The target is a bacterial protein-L-isoaspartate O-methyltransferase.

Target sequence: MLADIVQITRDTRFETGRAQLSQRVTAAMAKVPRHRFVPPELERHAYANRPLPIGMGQTISQPFIVALMTDLLEIKPGDRVLEVGTGSGYQAAVLAELAAAVYTIEIVEPLARQATERLKVLGYRNVVTRTGDGYAGWPDQAPFDGIMGFVPLTGGPR

Starting minibinder sequence: MKIEEVLKKVKKLLKLFEEFKGKALALVLFSENNKFIYRITKDKDIFELKKEVEKFLKEEEKK

Predicted complex (target, then binder):
Amino acid sequence: MLADIVQITRDTRFETGRAQLSQRVTAAMAKVPRHRFVPPELERHAYANRPLPIGMGQTISQPFIVALMTDLLEIKPGDRVLEVGTGSGYQAAVLAELAAAVYTIEIVEPLARQATERLKVLGYRNVVTRTGDGYAGWPDQAPFDGIMGFVPLTGGPR
Amino acid sequence: MKIEEVLKKVKKLLKLFEEFKGKALALVLFSENNKFIYRITKDKDIFELKKEVEKFLKEEEKK
Repeated sequence: MLADIVQITRDTRFETGRAQLSQRVTAAMAKVPRHRFVPPELERHAYANRPLPIGMGQTISQPFIVALMTDLLEIKPGDRVLEVGTGSGYQAAVLAELAAAVYTIEIVEPLARQATERLKVLGYRNVVTRTGDGYAGWPDQAPFDGIMGFVPLTGGPR
Repeated sequence: MKIEEVLKKVKKLLKLFEEFKGKALALVLFSENNKFIYRITKDKDIFELKKEVEKFLKEEEKK
């Protein structure tokens, strides 16, 4: 997984403007147990640089995309981050290693419930989850230093 | 694909970024075969992002 992230970061440097990711991001990617965020039948594939199905027509993003999106926010330890589209909770867990707090919103209620429980069991105490329309933001918890959005082109609920 | 619905979602995220005076917005638009990834750190980047998103969406529609 990490070797693939490093190689793809170099190979895409002219598109992204980044020849390498910050050490904080690569350390977070090494620490967060991605295999705990995939269905049990897919655990052996968890660390391949591929999206994997997680149910409800949703996927866990490929490791490189998670790492790049995290790096693009340039998170400081005191930062508060809003994520629109919790999915499995994997991206939120990676953000939680870097930020003071992560606020994440998922419109698909069964996914939101599963992610909430998973993040709690794994000990990500600085992640706050909500079922709802993330494009409306989270006014009660605003302001945020960083915002991350995942928008499928098929017009899905995310 | 409904281009207007995707653009509406992107515009809502941009509005949140402006309202919060945030340091950064990271955005990915994705399909099965393609991804569009963009980072905004300044309000003036918003106009350029809207143009690039529209261009990307029109190209995806032709597939």

All structures and binding effects described here are computational predictions, not experimental measurements.

The first variant changes the binder's K to M at position 12, L to I at 13 and L to Y at 25, and computed binding drops sharply. Originally, positions 12 and 13 in the first helix rest against target Y135, with 13 also reaching target V84, while position 25 in the first strand meets target I147. The variant cannot be placed reliably, so contacts do not reveal which edit is responsible.

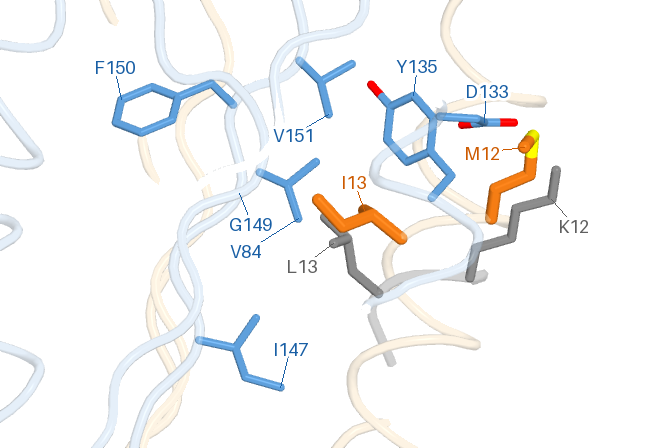
L to I at 13 and K to M at 12 near target V84 and Y135, with old side chains gray, new ones orange and target residues blue. Only one of the repeated predictions is pictured each time, with dashes for its possible hydrogen bonds; only those that persist from model to model count as bonds in the text.

Changing V to I at position 6, K to E at 9 and L to F at 16 also sends computed binding far down. The original helix residues touch target L153, Y135 and G137, respectively, and binder K9 hydrogen-bonds to the target's G156 backbone. Glutamate could not donate that bond, though the variant's placement is too uncertain to confirm a cause.

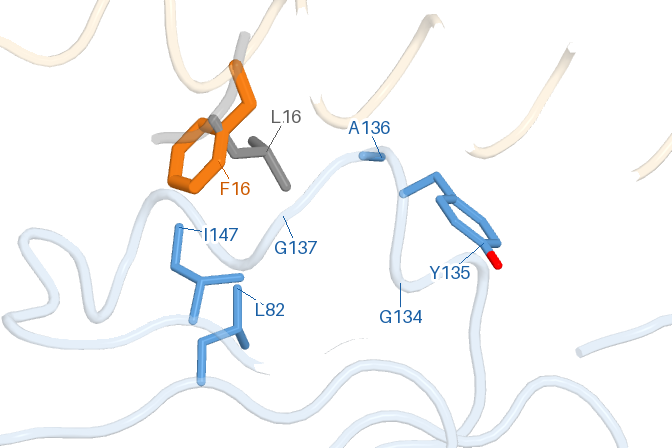
L to F at 16, overlaid on the earlier design's pose, near target Y135 and G137.

With L to Q at position 27 and L to T at 29, computed binding falls steeply. Both leucines lie in the first strand near target V151, the former only grazing it. No dependable complex emerges, but polar replacements may weaken a hydrophobic surface or the binder's fold.

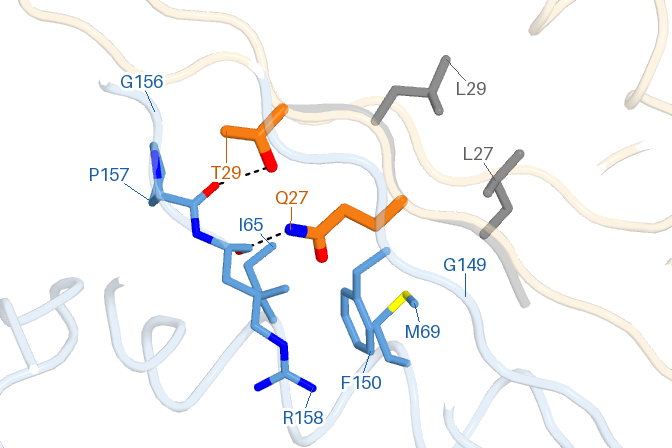
L to Q at 27 and L to T at 29, with target M69, G149 and F150.

A to V at position 26 with K to R at 63 raises computed binding, and this variant becomes the working design. Position 26 keeps its backbone hydrogen bonds to target I147 and G149, while valine adds target L72 to the existing contacts with M69 and L73. Fuller hydrophobic packing is the likely explanation, since the binder's terminal residue makes no stable contact, but the edits are not tested separately.

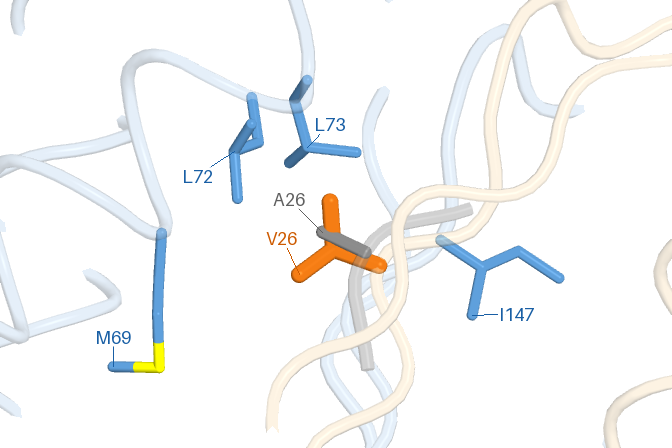
A to V at 26 beside target M69, L72 and L73.

The next variant combines K to A at position 9, K to P at 21, F to W at 36 and I to L at 37, and computed binding goes far down. In the working design, binder I37 in the second strand lies against target I65 and M69, whereas positions 21 and 36 hardly engage the target. Alanine cannot make the lysine's hydrogen bond and proline may distort its loop, but without a reliable pose both explanations are tentative.

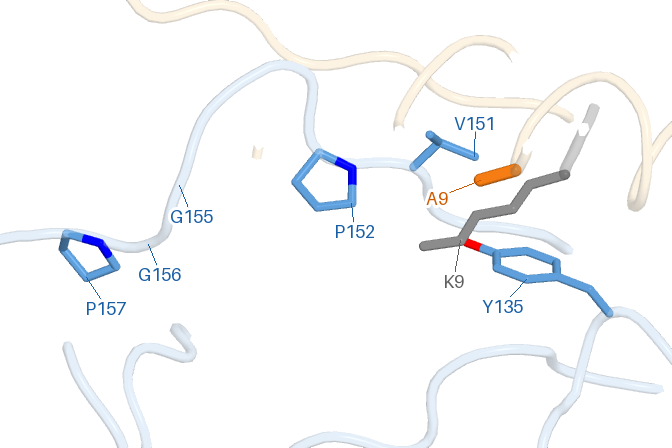
K to A at 9 near target Y135, V151 and G156.

K to N at position 9, F to L at 17, K to T at 35 and K to E at 58 together lower computed binding. Binder N9 still touches target Y135 but loses V151 and the G156 hydrogen bond, plausibly because it is too short. Position 35 also loses contact with target I65, while the other two sites change little.

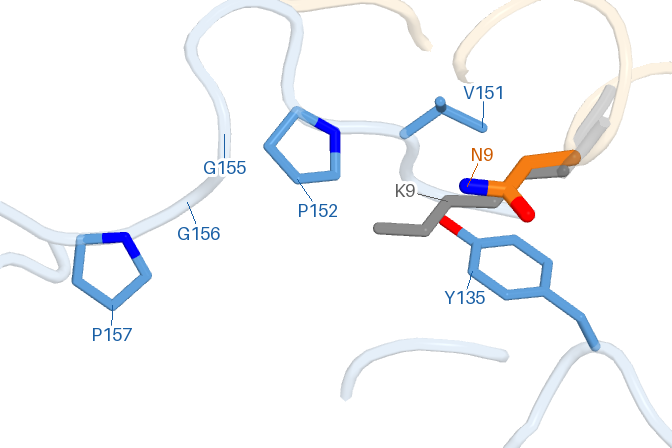
K to N at 9 near target Y135, V151 and G156.

L to V at position 16 with L to F at 25 brings a large fall in computed binding. The shorter valine keeps target G137 but no longer reaches A136, and phenylalanine finds no partner beyond target I147. Binder K9 also loses its hydrogen bond, suggesting that the helix sits less well.

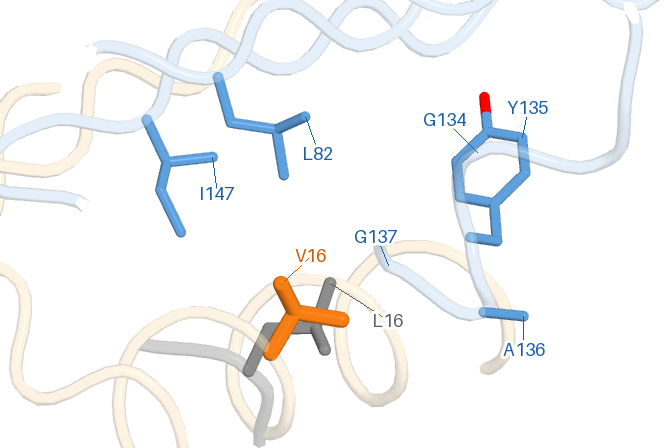
L to V at 16 beside target A136 and G137.

After F to H at position 17, K to I at 21, K to A at 23 and A to E at 24, computed binding is much lower. Loop position 23 gives up a salt bridge to target D79, and binder E24, although it touches target L73, brings negative charge close to target E74. Both changes seem ill suited to this acidic neighborhood.

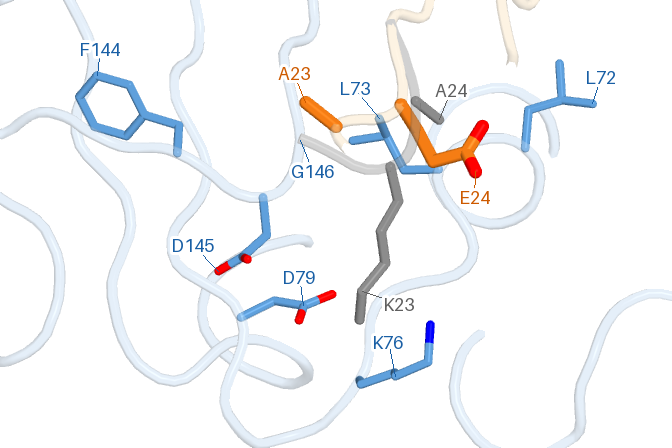
A to E at 24 and K to A at 23 near target L73, D79 and D145.

V to L at position 10 and L to I at 27 reduce computed binding greatly. Helix position 10 now only brushes target V151, and position 27 remains marginal. Binder K9 loses its hydrogen bond and binder L16 its contact with target A136, so altered side-chain shape may displace the helix.

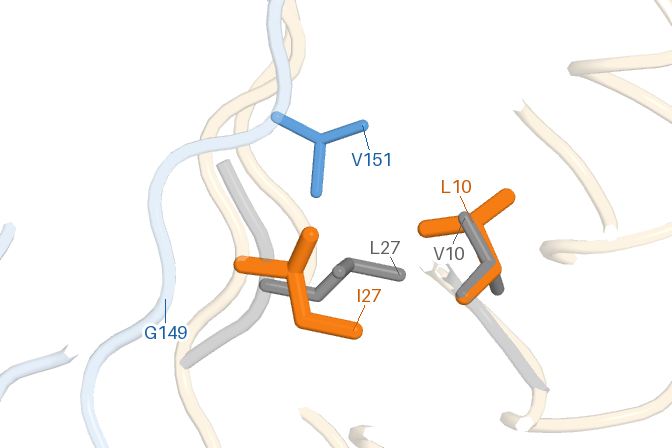
L to I at 27 and V to L at 10 beside target G149 and V151.

Pairing V to T at position 6 with F to L at 30 takes computed binding steeply down. Threonine still meets target L153. At the end of the first strand, leucine preserves the backbone pairing but loses the ring's contacts with target F150, V151, P152 and R158, suggesting that pairing needs support from side-chain packing.

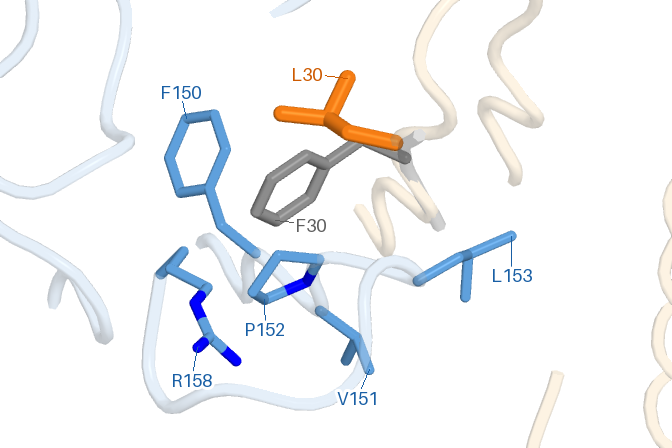
F to L at 30 among target F150, P152 and R158.

With K to R at position 12, L to F at 27 and V to E at 28, computed binding goes up, and all three edits enter the working design. Binder R12 keeps target Y135 and adds a salt bridge to D133, while binder F27 settles against target G149, where the absence of a side chain may leave room for a ring. These gains may outweigh the loss of target F150 by binder E28, which retains its backbone bonds.

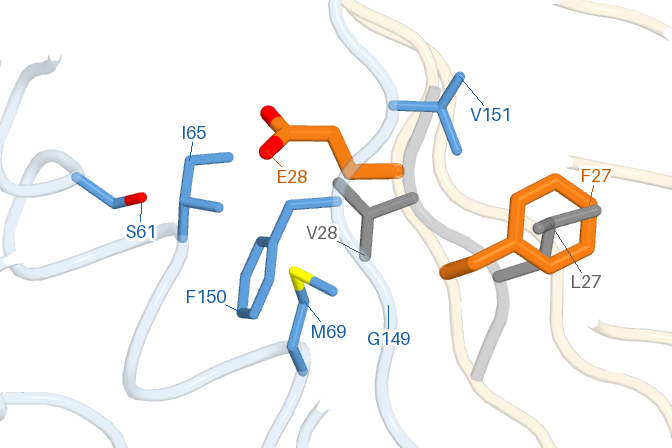
V to E at 28 and L to F at 27 near target M69, G149 and F150.

A to V at position 24, N to T at 33, K to T at 35 and L to A at 49 lift computed binding and are all carried forward. Valine keeps alanine's contact with target L73 and backbone bonds to D145 and I147, perhaps filling the site better. Binder T35 retains target I65 but loses a hydrogen bond to Q62, and positions 33 and 49 make no lasting contact. Elsewhere, binder K9 gains target R158 and binder F17 gains target I147, but the contacts single out no edit.

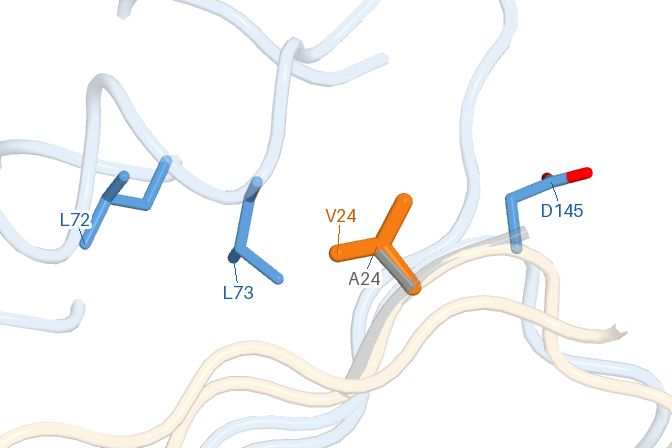
A to V at 24 beside target L72, L73 and D145.

L to Y at position 16 with L to F at 25 cuts computed binding sharply. Tyrosine reaches target L82 and I147 and hydrogen-bonds to the W138 backbone, while phenylalanine stays on target I147. However, binder K2, V6 and K9 each lose an interaction, so the added bulk may unseat the start of the helix.

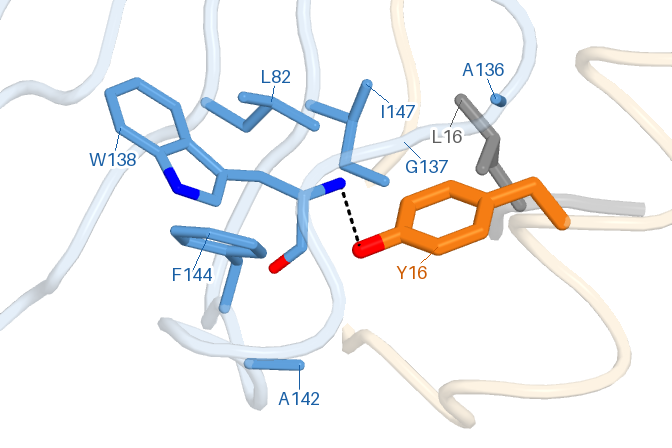
L to Y at 16 near target L82, W138 and I147.

Combining M to Q at position 1, F to L at 20, L to A at 29 and F to L at 30 leaves computed binding far lower. Helix position 20 loses most of its pocket, including target L82, W138 and P139, and position 30 again retains only backbone bonds. Position 1 releases target L153 and position 29 releases target V151, consistent with a broad loss of hydrophobic packing.

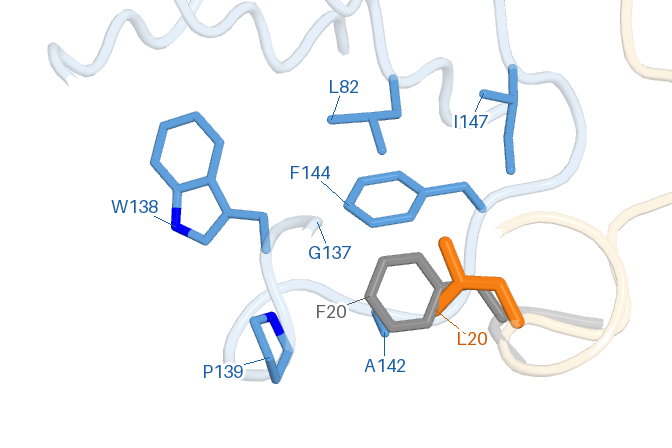
F to L at 20 among target L82, W138, P139 and F144.

For K to R at position 2 with L to F at 13, the decrease in computed binding is large. Position 2 loses its backbone bond to target L153 and its contact with T154. Phenylalanine adds target I147 and M148, but binder V6, K9 and L16 lose contacts, as though the ring props the helix away.

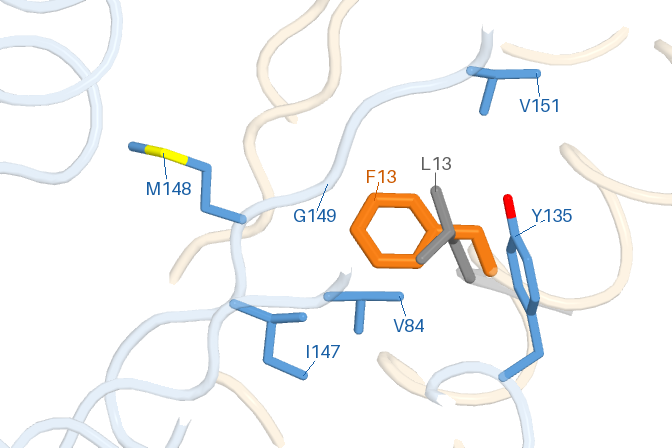
L to F at 13 near target V84, I147 and M148.

K to Q at position 2 and K to E at 9 bring computed binding down. Glutamine only skims target L153 and T154. Glutamate hydrogen-bonds to target Y135 but loses G156 and R158, which suggests that a long hydrogen-bond donor suits this site better.

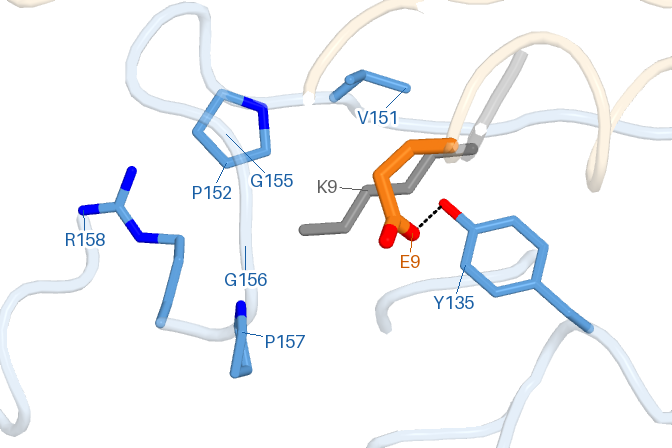
K to E at 9 near target Y135, G156 and R158.

With K to D at position 2, L to F at 13 and I to E at 37, computed binding plunges. No trustworthy pose is available to explain this. Binder I37 had covered target I65, L68 and M69, a hydrophobic patch where a charge is probably costly, although the other edits may contribute.

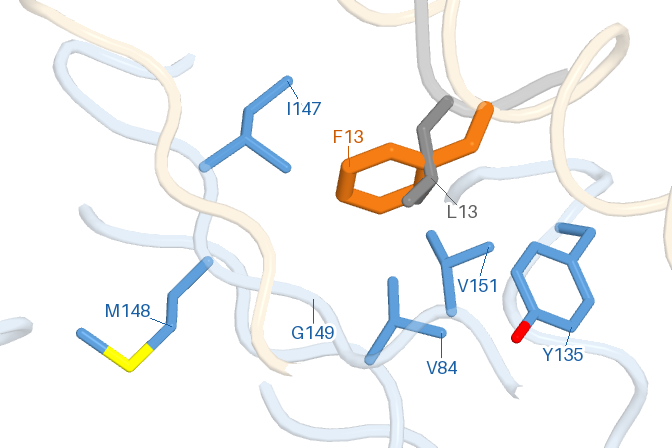
L to F at 13 near target V84, Y135 and G149.

The best design is the working design with K to R at position 12, A to V at 24 and 26, L to F at 27, V to E at 28, N to T at 33, K to T at 35, L to A at 49 and K to R at 63. Its computed binding is far above that of the start, and its interface is predicted with confidence.

Final sequence: MKIEEVLKKVKRLLKLFEEFKGKVLVFELFSETNTFIYRITKDKDIFEAKKEVEKFLKEEEKR

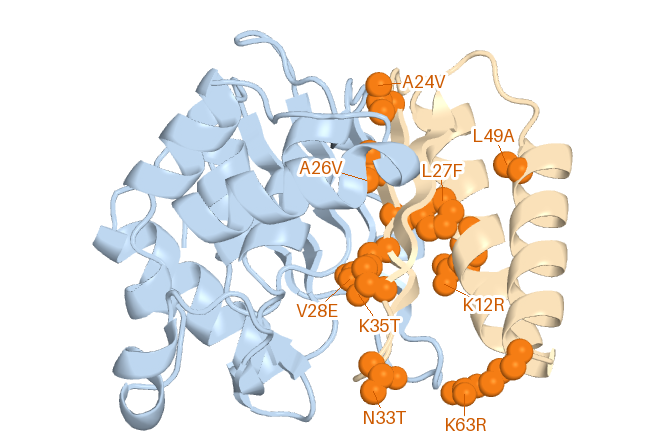
The final complex, with the target pale blue, the binder pale orange and side chains that differ from the start as orange spheres.

The predictions favor a binder whose strand at positions 24 to 30 pairs with the target backbone from D145 to L153. Along this strand they favor valines at 24 and 26 against the target helix bearing L73, leucines at 25 and 29, and phenylalanines at 27 and 30. In the first helix, they favor lysine at 9 to reach the target's G156 backbone, arginine at 12 beside target D133, leucines at 13 and 16, and phenylalanine at 20 in the pocket around target W138. Isoleucine at 37 covers the hydrophobic patch around target I65.

Because every variant carries several edits, these preferences remain inferences. The predictions argue against shrinking the binder's rings at 20 and 30, placing aromatics at 13, 16 or 25, replacing the lysine at 9, or introducing acids at 24 or 37. Extra local contact appears worthwhile only when the rest of the helix and strand stays seated.